User: The target is frataxin from Pleistophoridae.

Target sequence: MLQKIADQRSYLTAAHNTLTALEKKLDNDYGEIEHNNNVIEYTVDGVGRYVVSRQPSVMELWVSSPITGPSKFGMVEKKFVEKKNGMEIMKYFEMEMERIKRMLGNR

Starting minibinder sequence: NPPPEFSKEQIREVVRAVRRYGRRHKVTAKSIFEIAKEYLKERGLDSEDAVESLFMKVIFALQ

Predicted structure:
């Protein structure tokens, strides 16, 4: 019980820090960001809506991308990495931002 | 532990509520979250983890 409580607290702290960092990264000119209820919504006109949310029961962050679909990120040493390919979530969003830029540039 | 589980019908019920809401209002992540929360609250199941889980499953279903 005490180990599970400590693990959950570590997860919640890492998730909070990650969502805060994402909020800063996504506060940009390409879209509009909202952060409510531990949920980030990032909306880009002409592209769609990103949603990022916590999943504490599995110690993950889940992402919905309008371009690449759903992705799930597991915690490793206070960082979140995509389960399929090991990509850290901040790098994942750098790649998503490049996709957004390409879509907007082709208009 | 696995995340809280919801039946496909429970997810569909919330998706329908979101689409109904969308006929009169702009749908945002916040509005979807509140609809999922209210759905669970009516059923006595609205722990924070449950709301967050149902919310994202509804988000994935709406894609």
């Amino acid at each position: 019980m005490l180990q599970k409580i400590a693990d959950q607290r570590s997860y919640l702290t890492a998730a909070h820090n990650t969502l805060t960092a994402l909020e800063k990264k996504l506060d940009n000119d390409y879209g509009e960001i909202e952060h409510n209820n531990n949920v980030i919504e990032y909306t880009v006109d002409g592209v769609g809506r990103y949603v990022v949310s916590r999943q504490p029961s599995v110690m993950e962050l889940w992402v919905s991308s309008p371009i690449t679909g759903p992705s799930k990120f597991g915690m490793v040493e206070k960082k979140f990495v995509e389960k399929k390919n090991g990509m850290e979530i901040m790098k994942y969003f750098e790649m998503e931002m490049e996709r957004i830029k390409r879509m907007l540039g082709n208009r | 532990n696995p995340p809280p589980e919801f039946s496909k019908e429970q997810i569909r019920e919330v998706v329908r509520a979101v689409r109904r809401y969308g006929r009169r209002h702009k749908v945002t992540a916040k509005s979807i979250f509140e609809i999922a929360k209210e759905y669970l609250k009516e059923r006595g199941l609205d722990s924070e983890d449950a709301v967050e889980s149902l919310f994202m499953k509804v988000i994935f279903a709406l894609q």

Reply: Every structure and binding effect here is computed by a model that predicts the complex and scores its interface; none is measured.

User: The first trial makes R24K/A29P/F33V/S53A in the binder. How does it fare?

Reply: It ranks far worse, and the model cannot place it reliably. In the parent, the starting design, A29's backbone hydrogen-bonds to target E41, and F33 rests against target N37 and V39. Proline has no amide hydrogen to donate and valine has less reach than phenylalanine, so either could contribute. Binder R24 and S53 had little or no contact to lose.

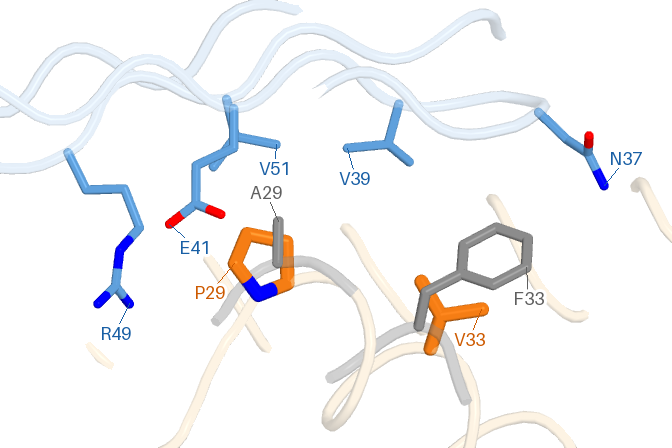
A29P and F33V near target N37, V39 and E41, with old side chains gray, new ones orange and target residues blue. Throughout, dashed lines are the polar contacts of just the one model drawn; the text counts only contacts that most of the models share.

User: What about E52N/I59T, both in the binder's third helix?

Reply: Predicted binding is much weaker. Binder E52 formed a salt bridge with target R54 and a backbone hydrogen bond to target Q55; neutral asparagine bonds only to R54's backbone. T59 still meets target V51. Binder D49 gains contact with target S57, but the binder's F55 loses target S53, and its K57 and F60 lose target W62, suggesting that the helix shifts.

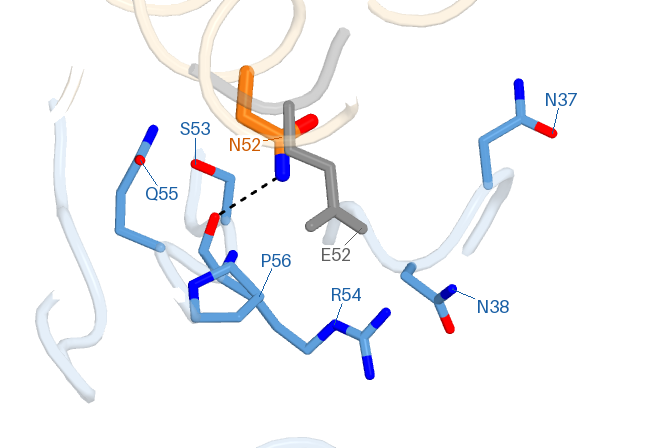
E52N beside target S53, R54 and Q55.

User: And K30R/F33Y/E52M/F60M?

Reply: This is far inferior by the score, with no dependable binding geometry. Methionine cannot reproduce E52's salt bridge, and at position 60 it replaces a ring that covered target W62, V63, S64 and P70. Either loss is a plausible cause, though neither is separated from the second-helix mutations at 30 and 33.

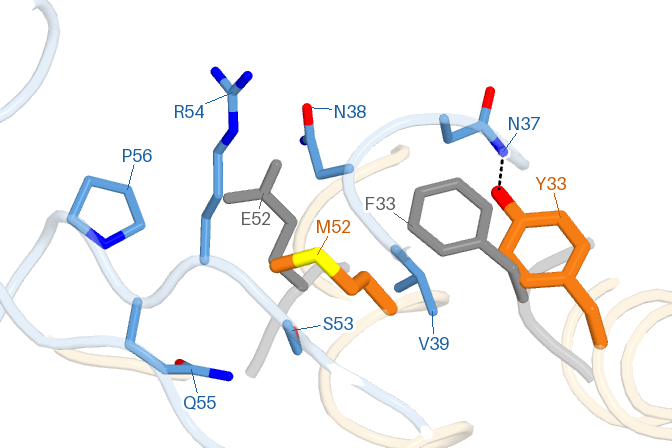
E52M and F33Y near target N37, V39 and R54.

User: What does S53V/F60W do?

Reply: It is predicted to boost binding and becomes the parent. Binder W60 keeps the contacts with target W62, S64 and P70, reaches K72, and hydrogen-bonds to the backbone of V63. A broader ring with an NH donor seems to suit this patch, although the accompanying V53, which only grazes target Q55 and W62, may contribute. Binder D49 settles against target S57, while binder K57 leaves target W62.

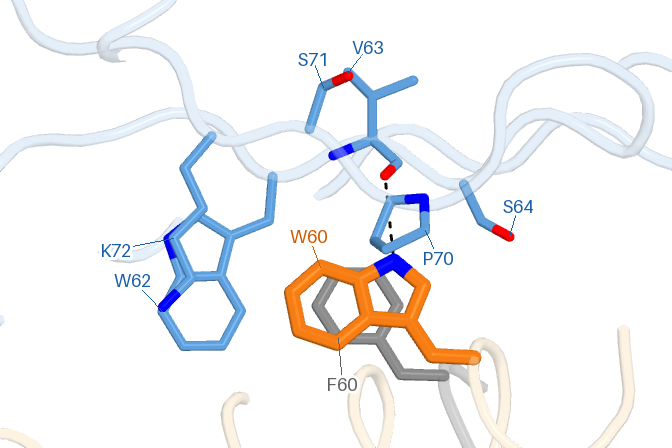
F60W among target W62, V63, S64, P70 and K72.

User: How does F55V/W60Y compare?

Reply: It ranks much worse, and its placement is uncertain. Binder F55 lay across target V39, V51 and S53, a largely nonpolar strand surface that valine would probably underfill. Tyrosine at 60 remains aromatic but carries its donor in a different place from tryptophan. Both major contact sites change together, so the loss cannot be apportioned.

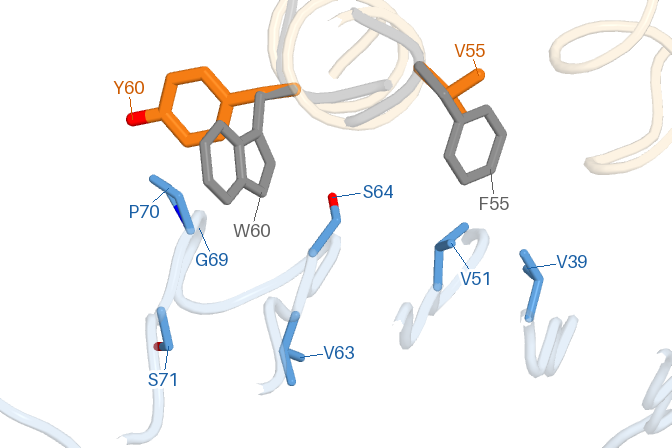
W60Y and F55V laid onto the earlier design's pose, near target V39, V51, S64 and P70.

User: What happens with A29S/E52K?

Reply: The modelled interaction gets weaker. Binder S29 hydrogen-bonds to target N36 and E41, but nearby binder V27 loses its backbone bond to target R49. K52 keeps the backbone bond to target Q55, the only steady contact E52 shows in this parent, yet brings positive charge near target R54. Repulsion or the lost bond may outweigh what serine adds.

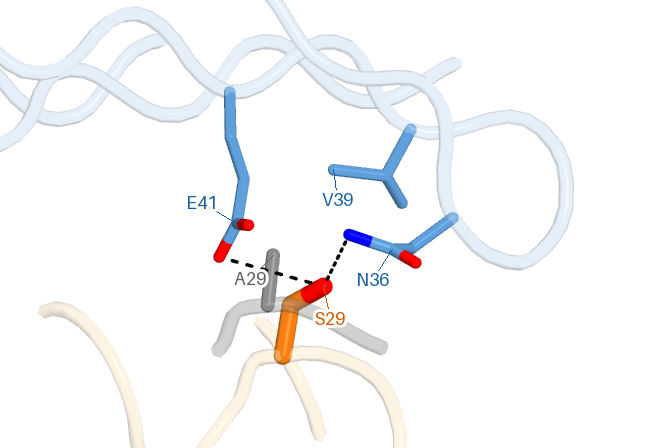
A29S beside target N36, V39 and E41.

User: Next is K30Q/E52Y/V53H/M56V.

Reply: Predicted binding falls sharply, and no trustworthy complex emerges. Binder M56 sat centrally against target V51, S53, W62 and V63. Valine is shorter and less favorable in a helix, so it may leave a gap there. The mutation at 52 also removes an acid, while binder K30 and V53 had only glancing contacts.

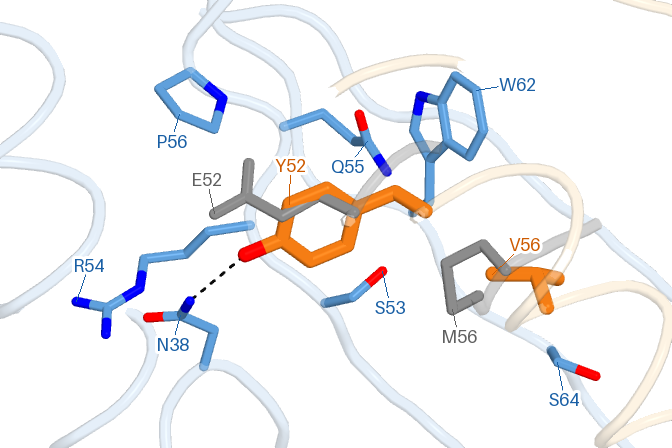
E52Y and M56V near target S53, R54, Q55 and W62.

User: And A29G/I32W/E52K/M56F?

Reply: By the score it is far inferior, and the model finds no convincing fit. A rigid phenylalanine may not follow the target surface as flexible M56 does. Glycine also removes A29's methyl group from beside target E41, and tryptophan adds bulk where I32 just brushed target R49. With K52 present too, no single cause stands out.

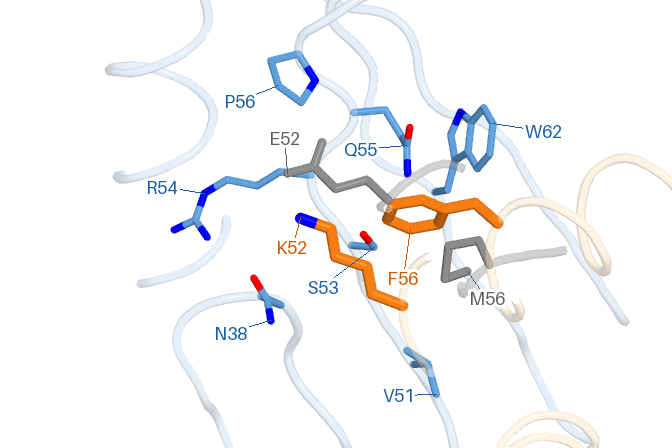
M56F and E52K near target V51, R54 and W62.

User: What comes of E52R/F55W?

Reply: It ranks far worse. Binder R52 keeps the backbone bond to target Q55, adds a hydrogen bond to N38 and leans on P56. Binder W55 touches target V39, V51 and S53, just as phenylalanine did. These contacts do not explain the drop; positive charge near target R54 and a crowded larger ring are both possibilities.

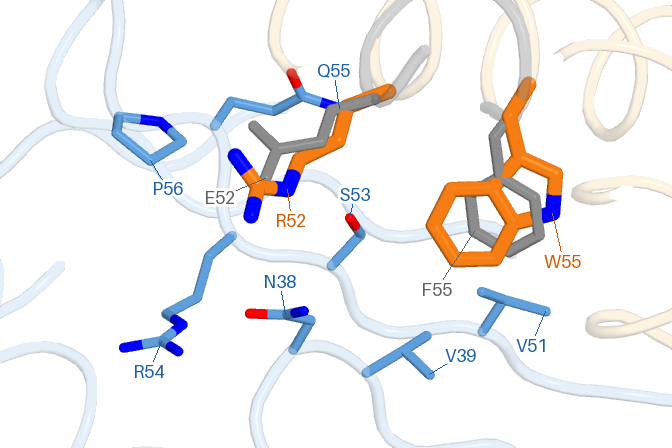
E52R and F55W near target N38, V39, V51 and R54.

User: How about A29K/M56R?

Reply: It is predicted to diminish binding greatly, leaving the binder's position unresolved. Arginine would put a charge where M56 nestles against target V51 and W62, which is probably costly. Lysine at 29 might pair with target E41 in principle, but it could also crowd the backbone's close approach to that residue.

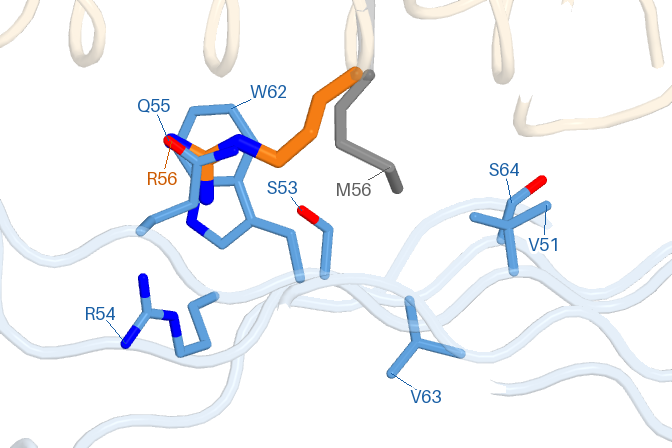
M56R laid onto the earlier design's pose, near target V51, S53, W62 and V63.

User: What is the result of P3E/R20E/D49I/E52Y?

Reply: The variant ranks worse. In the binder's opening loop, position 3 trades target V58 for W62. Binder I49 still touches target S57, and position 20 has no lasting contact either way. Y52 keeps the bond to target Q55, adds one to N37's backbone and rests on N38. The contacts give no clear cause, though losing the acids at 49 and 52 may matter.

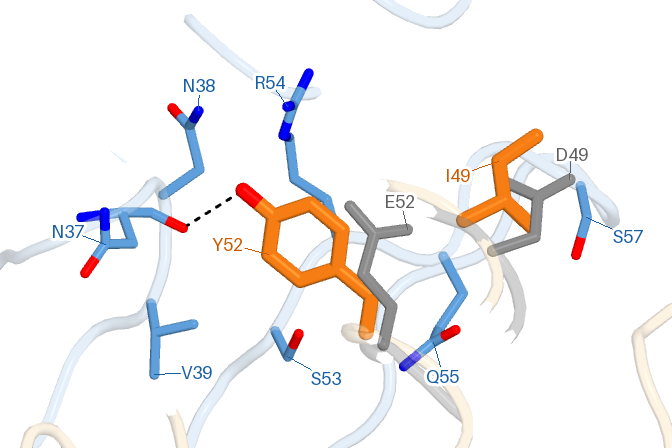
E52Y and D49I near target N37, N38, Q55 and S57.

User: And N1A/P3G?

Reply: Predicted binding is essentially unchanged, so the parent stays. Binder position 1 loses its faint contact with target S57 and V58, and G3 only skims S57 where proline rested on V58. Those terminal contacts appear to contribute little.

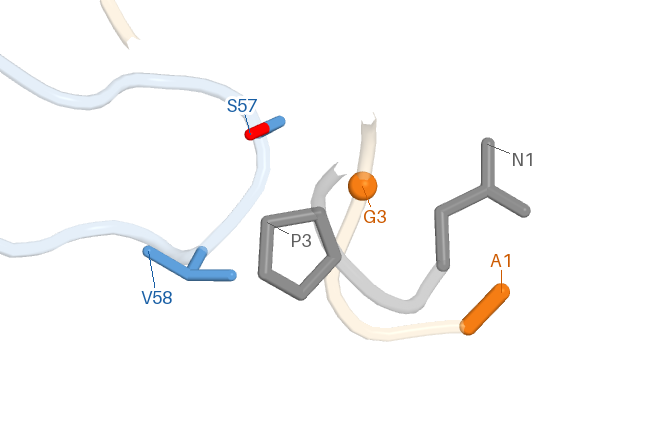
P3G and N1A near target S57 and V58.

User: What does R16E/W60M do?

Reply: The modelled interaction gets much weaker. Binder M60 still touches target W62 and P70 but gives up S64, K72 and the hydrogen bond to V63's backbone. Binder D49 also leaves target S57. Position 16, in the first helix, has no lasting target contact before or after, so losing the tryptophan is the likelier cause, though the charge reversal could act indirectly.

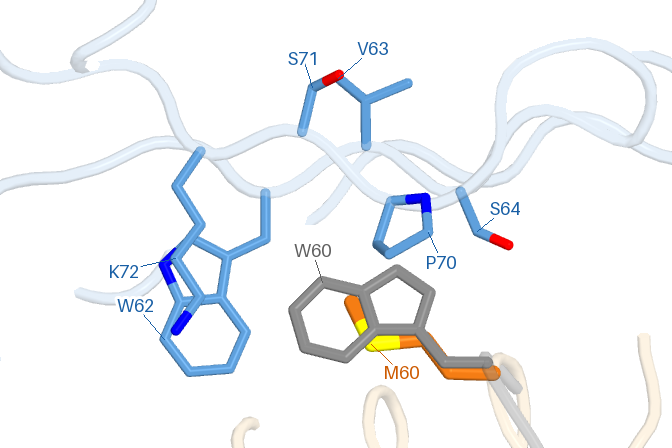
W60M among target W62, V63, S64, P70 and K72.

User: How does E52D/I59V fare?

Reply: It is superior by the score and becomes the parent. Binder D52 retains the backbone bond to target Q55, and V59 still sits against target V51. Each side chain loses a carbon while keeping its chemical character. That might let the helix sit more comfortably, but the unchanged contacts do not account for the gain.

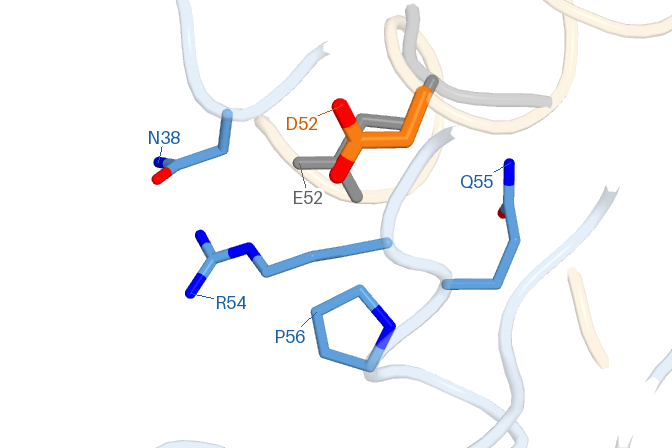
E52D beside target N38, R54, Q55 and P56.

User: Next comes P2E/P3E/F33R/L45M.

Reply: Predicted binding is stronger, and this is carried forward as the parent. Binder E3 lies against target W62 as well as V58, and E2 brushes S57 and V58. R33 only grazes target N37 and V39, where phenylalanine had rested on N37, and position 45 stays off the interface. The new acids may complement target lysines such as K72, but no salt bridge appears, and P3E was also in a variant that ranked worse.

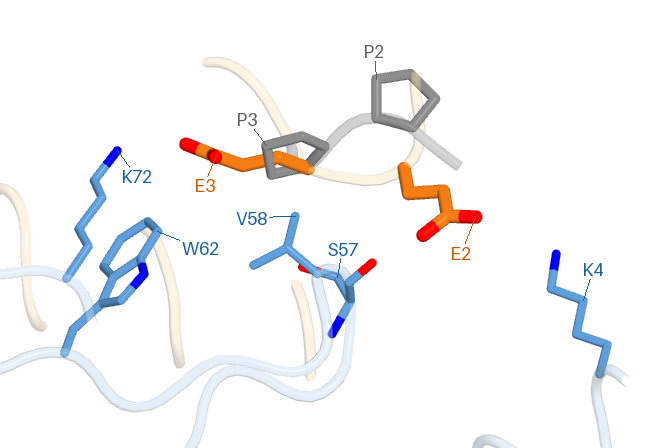
P3E and P2E near target K4, S57, V58, W62 and K72.

User: What about D52E/V53N?

Reply: This pair ranks worse. Restoring glutamate at 52 preserves the backbone bond to target Q55. Binder N53 gains a hydrogen bond to Q55 but loses the contact valine makes with target W62 in this parent. Nonpolar contact may be worth more there, although undoing E52D could also explain the decline.

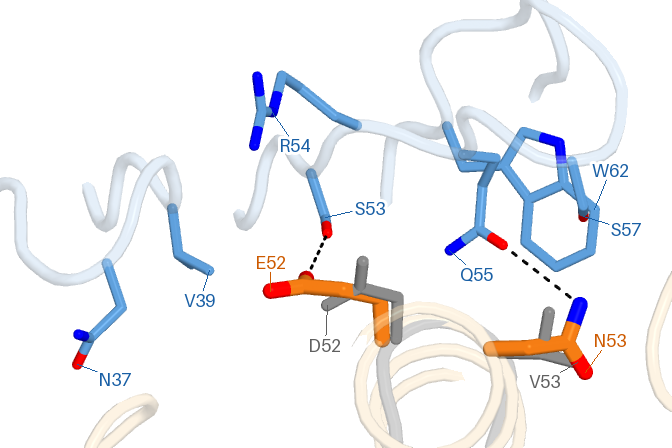
D52E and V53N near target R54, Q55 and W62.

User: And E2H/V59T?

Reply: It ranks about level, and the parent is kept. Binder H2 forms a backbone-to-backbone hydrogen bond with target S57. T59, shaped much like valine, still touches target V51, while binder F55 loses target S53. Threonine seems tolerable here, which hints that E52N was the costlier half of E52N/I59T, though the backgrounds differ.

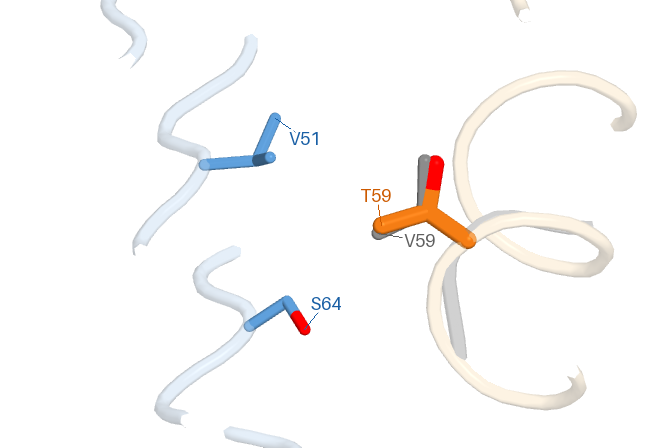
V59T near target V51 and S64.

User: What happens with A29V/I32N/D52E/V53T?

Reply: It is predicted to diminish binding substantially. Binder V29 touches target V39 and E41 but loses the backbone bond to E41, perhaps because its branched side chain holds the helix away. N32 no longer brushes target R49, and binder F55 loses target S53. New hydrogen bonds from E52 to target S53 and from T53 to target Q55 apparently do not compensate, even with T53 still against target W62.

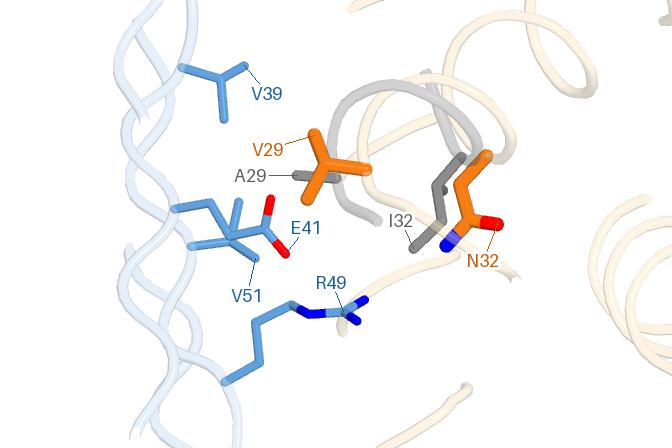
A29V and I32N near target V39, E41, R49 and V51.

User: How does E2I/A29V/M56W/Q63L compare?

Reply: It ranks far worse, with no reliable docking arrangement. Tryptophan may be too bulky for M56's place between target V51 and W62. Valine again replaces A29, and leucine lacks the amide with which binder Q63 could hydrogen-bond to target S64. Any of these might matter, probably more than the change at loosely engaged position 2.

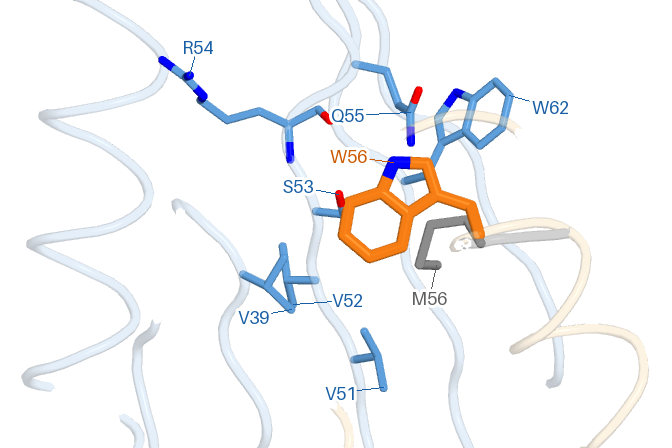
M56W laid onto the earlier design's pose, near target V51, S53 and W62.

User: Which design is best overall, and what does this target want from a binder?

Reply: The best carries P2E/P3E/F33R/L45M/E52D/S53V/I59V/F60W. It ranks far better than the start, and its interface is predicted with confidence.

Final sequence: NEEPEFSKEQIREVVRAVRRYGRRHKVTAKSIREIAKEYLKERGMDSEDAVDVLFMKVVWALQ

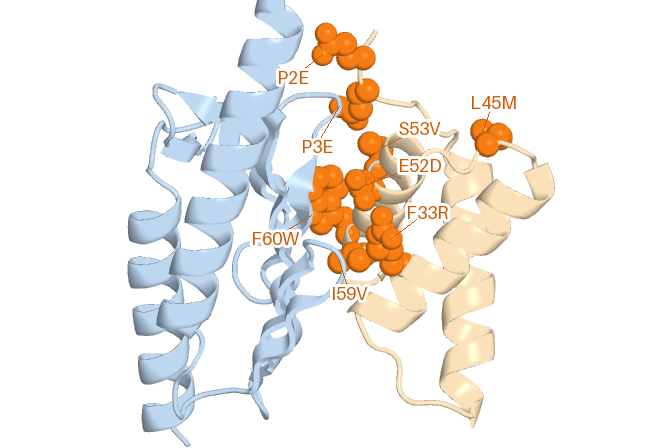
The final complex, with the target pale blue, the binder pale orange and side chains that differ from the start as orange spheres.

The predictions favor a helix laying nonpolar side chains across the target's strands. On the binder, that means phenylalanine at 55 over target V39, V51 and S53, flexible methionine at 56 between target V51 and W62, and tryptophan at 60 spanning target W62, S64, P70 and K72 while bonding to V63's backbone. Valines at 53 and 59 sit alongside, against target W62 and V51 respectively.

Around this core, they favor an acid at binder position 52, near target R54, and a small alanine at 29, whose backbone bonds to target E41. Binder V27 and Q63 add hydrogen bonds to target R49 and S64. The opening loop is more forgiving, and position 33 need not be aromatic.

The predictions argue against resizing 55 or 56, charging 56, shrinking 60, replacing A29, or making 52 neutral or positive. Since mutations always came in groups, these preferences are inferences, and extra contacts alone often failed to improve the ranking.